# Reading the interface between a minibinder and HigA

The binder covers two adjoining surfaces of HigA, an addiction module antidote protein from Prevotellaceae. One is an N-terminal loop rich in prolines and aromatic residues. The other is a helical face, where an acidic ridge runs beside a hydrophobic patch.

Target sequence: MSNIYNPYDIEPFEPTHPGELLGDELEARGLTQRKFAETIGISCSVLNEVIKGKRPVTPELAFKIEAAMGTKAYIWVELQTQYNYWTAKKSKKLSVLLDQIRKSVAVL

Starting binder, 83 residues: MFEELERALREAADRAGFARAFRRGVEYLRAARRAFDAGDSDEGESELARIEQLFRVVVSPDDAPTVTDAVFDIIRDQRRRRQ

All structures and binding outcomes here are predictions, with no laboratory measurement behind them. Each candidate is built from and compared with the reference, the best design so far. Target residues are always marked as such, and all others belong to the binder.

## 1. Positions 21 and 24

The first candidate swaps A to L at position 21 and R to Y at position 24, both in helix 2. A21 grazes target L21 and E25, while R24 forms salt bridges with target E20 and D24.

The pair is predicted to be very damaging, so the start remains the reference. No reliable pose emerges, but lost charge pairing and crowding are plausible causes.

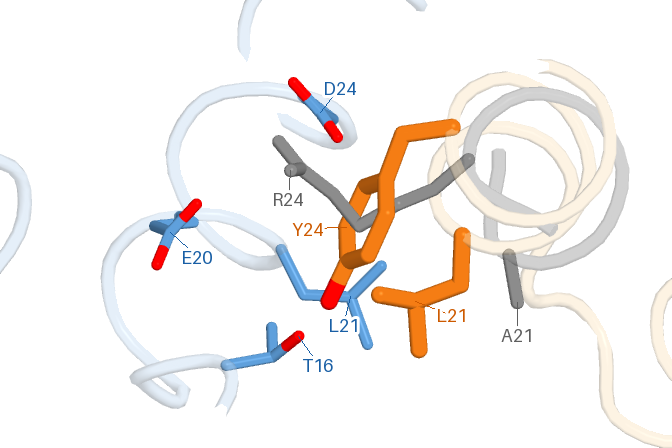
R to Y at 24 and A to L at 21 are overlaid on the reference pose, with old side chains gray, new ones orange, and target E20, L21 and D24 blue. Here and below, any dashes link polar atoms that lie close in one sampled model; only those that persist from model to model count as bonds in the text.

## 2. Positions 28 and 49

The swaps are Y to F at position 28 and A to L at position 49. Y28, in helix 2, hydrogen-bonds to target T16. A49, in helix 3, nestles against target I10, E11 and P12.

Predicted affinity is much lower, and neither swap is kept. The binder cannot be placed with confidence. Phenylalanine lacks the bonding hydroxyl and leucine needs more room, so either could be responsible.

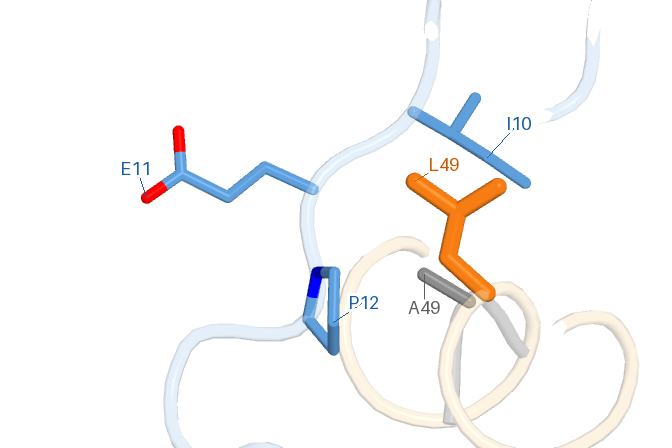
A to L at 49 is overlaid on the reference pose beside target I10, E11 and P12.

## 3. Positions 20 and 43

This candidate swaps R to G at position 20 and E to A at position 43. R20, in helix 2, lies against target D24, E25 and A28. E43, in helix 3, skims target F13.

The swaps are expected to help greatly, and this becomes the reference. The backbones of G20 and A19 now hydrogen-bond to target E25, although R24 loses its salt bridge to target E20. Removing the side chain may let the helix settle closer, but the two swaps' contributions cannot be separated.

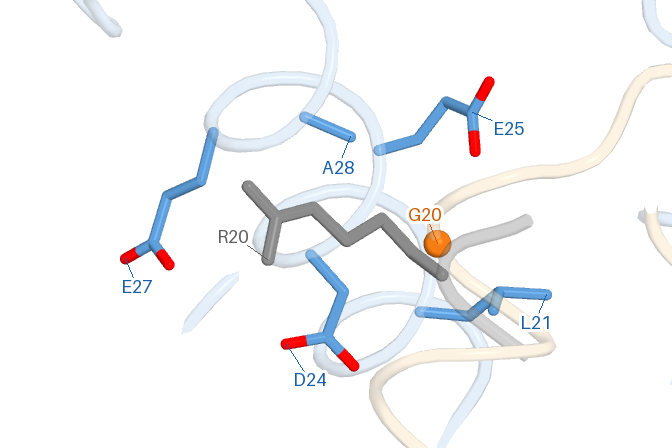
R to G at 20 appears with target D24, E25 and A28.

## 4. Positions 27 and 76

Next come E to R at position 27, in helix 2, and R to E at position 76, in helix 4. Neither old residue holds a steady target contact in the reference.

The combination is predicted to be advantageous, and both swaps join the reference. R27 forms a salt bridge with target D24, while E76 rests against target Y8 and hydrogen-bonds to it. Both positions probably benefit from gaining a partner, with arginine suiting the acidic ridge.

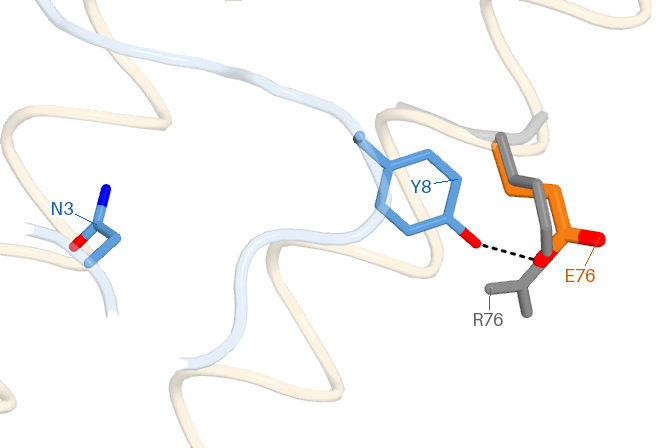
R to E at 76 is shown near target N3 and Y8.

## 5. Positions 23 and 54

The swaps are R to P at position 23 and L to D at position 54. R23 pairs with target E27 and touches target A28. L54, in helix 3, meets target L79.

This is expected to hurt badly, and the reference stands. P23 has no lasting contact, and D54 hydrogen-bonds to target T16. That bond probably cannot repay a lost salt bridge, a proline within a helix and a charge beside the hydrophobic patch.

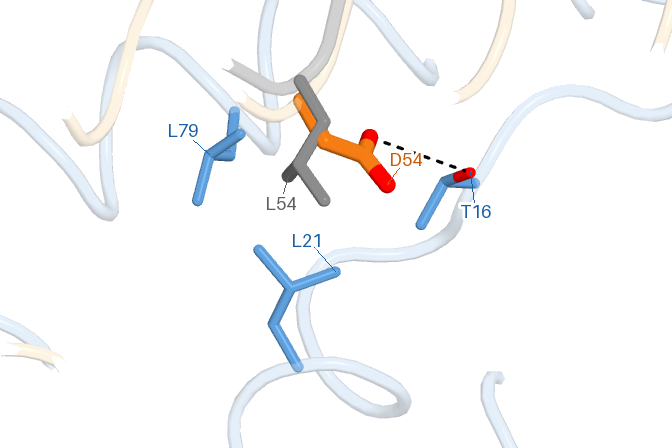
L to D at 54 is drawn with target T16, L21 and L79.

## 6. Positions 28 and 49

Here Y to L at position 28 accompanies A to I at position 49. Y28 bonds to target T16, and A49 fits against target I10, E11 and P12.

Predicted affinity is far lower, so both are dropped. L28 loses the hydrogen bond, and I49 retains only target I10. A larger residue with fewer partners suggests that it pushes the loop away.

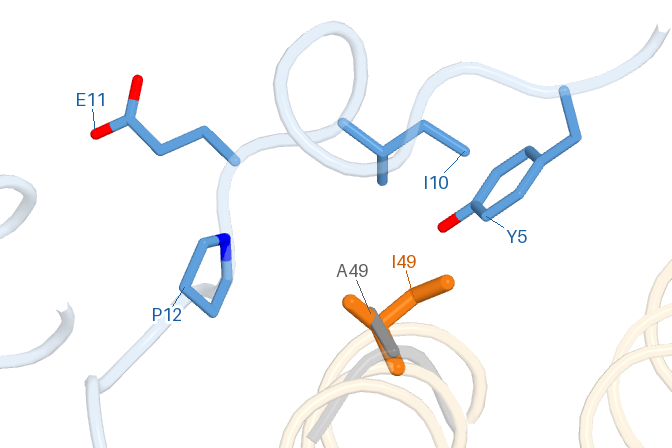
A to I at 49 faces target I10, E11 and P12.

## 7. Positions 49 and 58

This candidate swaps A to L at position 49 and V to Y at position 58. A49 meets the target loop, while V58, farther along helix 3, touches target I75 and L79.

The pair is predicted to be severely damaging and is set aside. L49 keeps only target I10, Y58 reaches target L21 and I75, and binder I75 loses its loop contacts. Added bulk may disturb the fit on both surfaces.

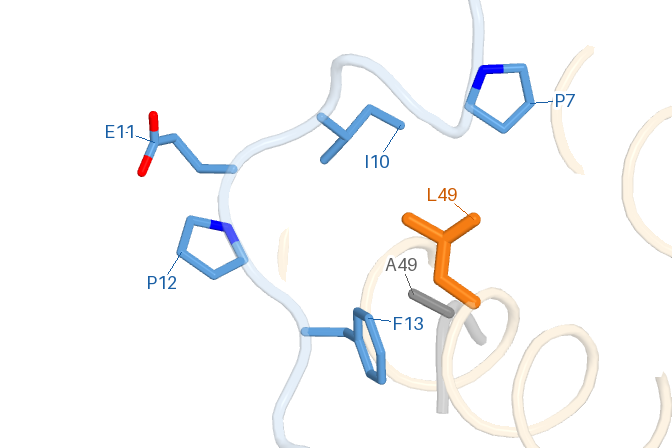
A to L at 49 is shown along target I10 through F13.

## 8. Positions 17 and 24

The swaps are G to S at position 17 and R to K at position 24. G17, in a loop, brushes target E25, R29 and T71. R24 touches target E20 and forms a salt bridge with target D24.

Predicted affinity is much lower, leaving the reference unchanged. K24 pairs with both acids and S17 remains marginal, so local contacts explain little. Elsewhere A49 loses target E11 and P12, perhaps because replacing flexible glycine shifts the binder.

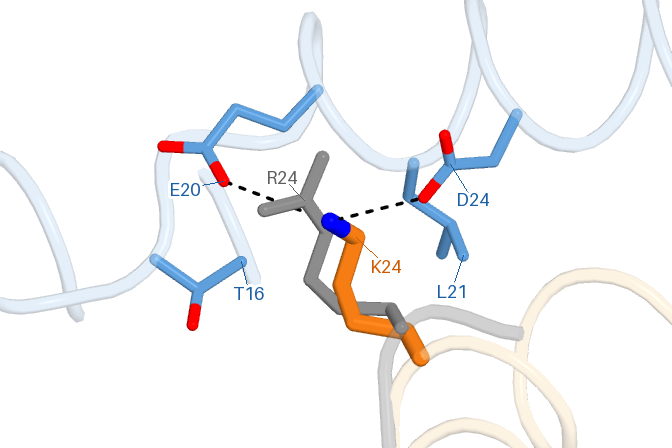
R to K at 24 appears beside target E20 and D24.

## 9. Positions 54 and 72

L to K at position 54 comes with F to L at position 72. L54 contacts target L79, and F72, in helix 4, spans target Y5, P7 and Y8.

These swaps are expected to hurt greatly and are not kept. K54 moves to target L21, and L72 holds only target Y5. Leucine probably cannot replace a flat ring among tyrosines and proline, while lysine brings charge to a nonpolar site.

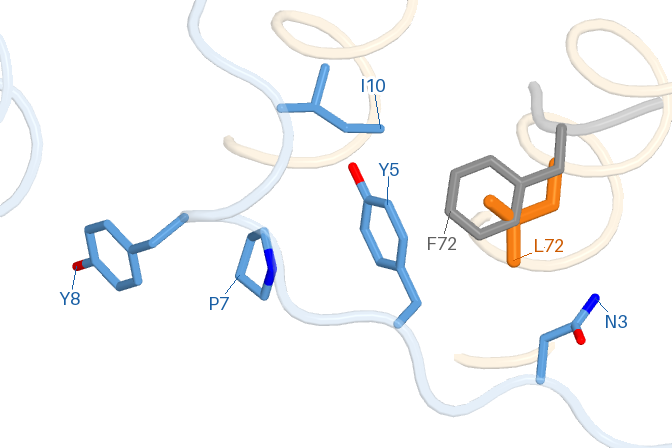
F to L at 72 is drawn with target Y5, P7 and Y8.

## 10. Positions 56 and 58

This candidate swaps R to E at position 56 and V to L at position 58. R56 lightly touches target N3 and Y5, and V58 sits against target I75 and L79.

Predicted affinity is lower, so the reference stays. E56 gains hydrogen bonds to target S2, but L58 only grazes target L21 and I75. Valine's compact shape may fit this patch better.

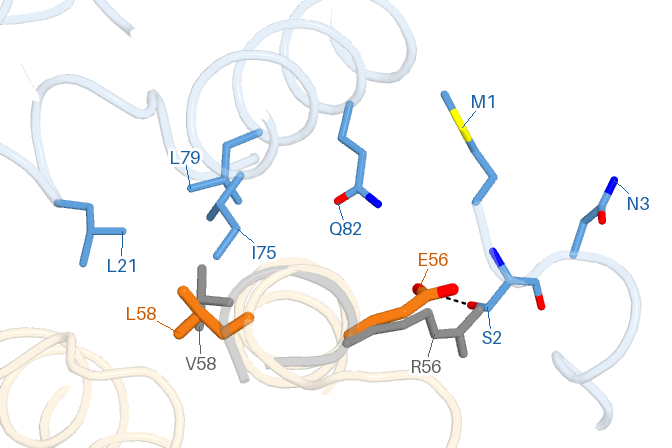
V to L at 58 and R to E at 56 appear with target S2, I75 and L79.

## 11. Positions 53 and 56

Now Q to V at position 53 joins R to E at position 56. Q53 rests against target P12 and W86, while R56 skims the target's N-terminal loop.

The pair is predicted to be tolerated, with about equal affinity, and is not adopted. V53 keeps target P12, and E56 again bonds to target S2. This points to position 58 as the likelier problem in candidate 10.

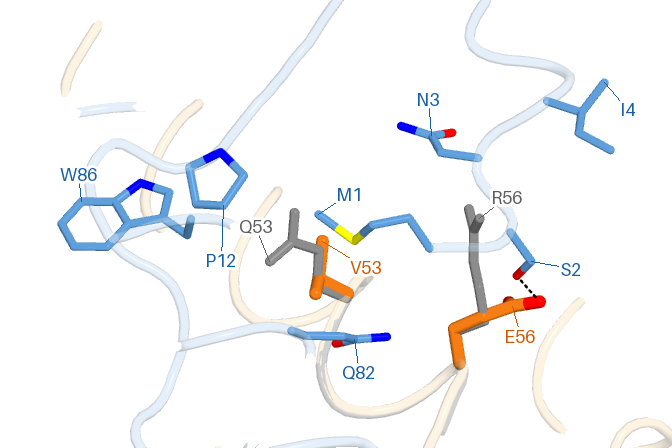
Q to V at 53 and R to E at 56 are shown with target S2, P12 and W86.

## 12. Positions 17 and 57

The swaps are G to N at position 17 and V to N at position 57. G17 lies at the interface's edge, whereas V57 presses against target I75, E78 and L79.

Together they are expected to hurt, and both are dropped. N17 makes little contact. N57 bonds to target Q82 but loses target I75 and E78, suggesting that a polar amide poorly replaces hydrophobic packing. Losing glycine may also contribute.

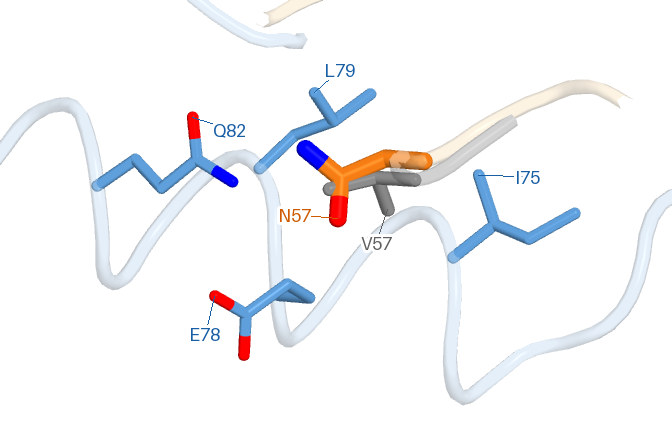
V to N at 57 faces target I75, E78, L79 and Q82.

## 13. Positions 18 and 57

F to L at position 18 accompanies V to I at position 57. The loop residue F18 contacts target L21, E25, T71, I75 and W76. V57 meets target I75, E78 and L79.

Predicted affinity is essentially unchanged, and the reference is retained. L18 loses target L21 and W76, while I57 adds target Q82. Both stay hydrophobic, so each may be harmless, or their effects may cancel.

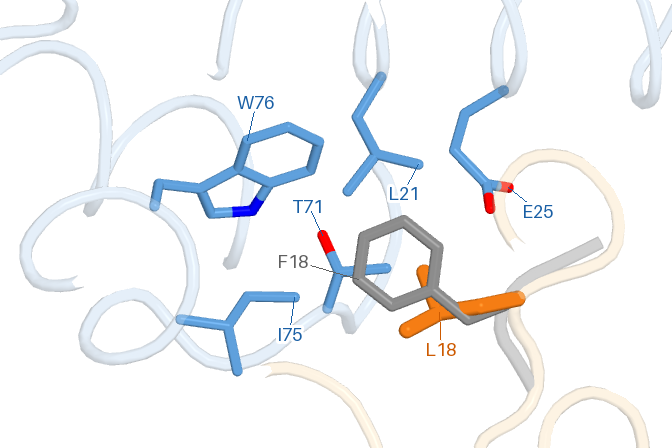
F to L at 18 appears among target L21, T71, I75 and W76.

## 14. Positions 23 and 24

This candidate swaps R to M at position 23 and R to Y at position 24. The arginines form salt bridges with target E27 and D24, respectively.

The change is predicted to be highly damaging and is discarded. M23 lies along the ridge and Y24 bonds to target T16, but Y28 and S46 lose their hydrogen bonds to the target loop. Neutral contacts apparently substitute poorly for charge pairing here.

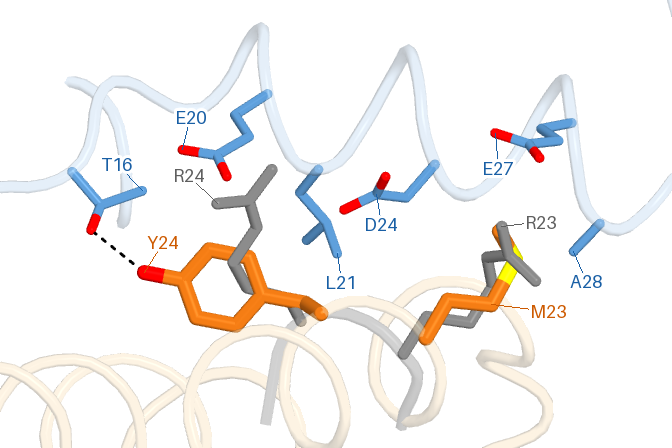
R to Y at 24 and R to M at 23 are drawn with target T16, E20, D24 and E27.

## 15. Positions 18 and 50

The swaps are F to L at position 18 and R to E at position 50. F18 covers the hydrophobic patch. R50 touches target P12 and bonds to the backbone of target E14.

Predicted affinity is far lower, and neither swap is kept. L18 retains only target E25 and T71, while E50 still bonds to the target loop's backbone. Since L18 is tolerated in candidate 13, suspicion falls on placing negative charge near target E14.

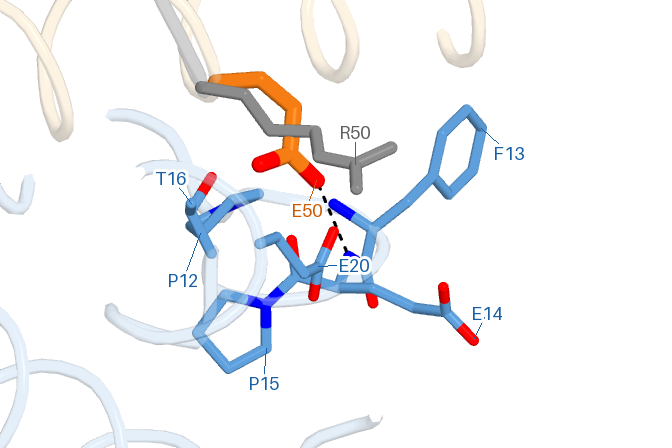
R to E at 50 is shown beside target P12, F13 and E14.

## 16. Positions 21 and 79

A to R at position 21 comes with R to M at position 79. A21 brushes target L21 and E25. R79, in helix 4, lies against target Y8 and bonds to its backbone.

The pair is expected to hurt severely, so the reference holds. M79 has no steady contact, and R21 presses on target L21 as V57 and V58 lose some packing. Crowding and the missing hydrogen bond could both matter.

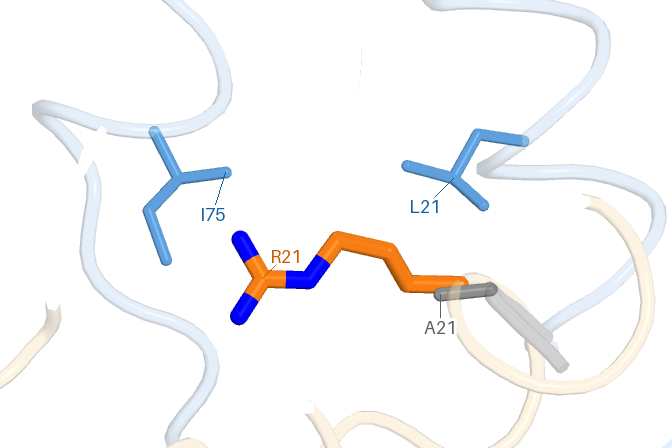
A to R at 21 appears with target L21 and I75.

## What HigA wants from a binder

Candidate 4 is the best design overall, with much higher predicted affinity than the start and a confidently modelled interface. It carries G20, R27, A43 and E76.

Final sequence: MFEELERALREAADRAGFAGAFRRGVRYLRAARRAFDAGDSDAGESELARIEQLFRVVVSPDDAPTVTDAVFDIIEDQRRRRQ

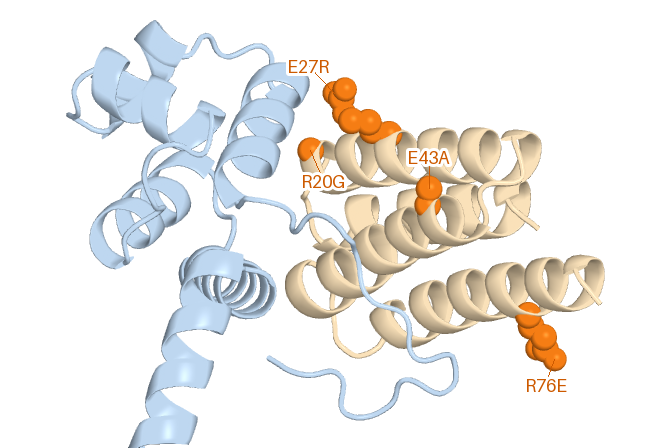
The final complex shows the target in pale blue and the binder in pale orange, with side chains that differ from the start as orange spheres.

Along the acidic ridge, the predictions favor arginines at binder positions 23, 24 and 27, with glycine at 20 offering its backbone to target E25. On the hydrophobic patch, they favor nonpolar F18, L54, V57 and V58, although L18 with I57 is tolerated.

Against the target loop, the preferred arrangement is a small A49, an aromatic F72, and hydrogen bonds from Y28, S46, R50, E76 and R79. Positions 53 and 56 appear more permissive.

The predictions discourage extra bulk at 21, 49 and 58, charge at 54, an acid at 50, proline at 23 and replacement of G17. Because every swap comes with a partner, each of these single-position preferences remains an inference.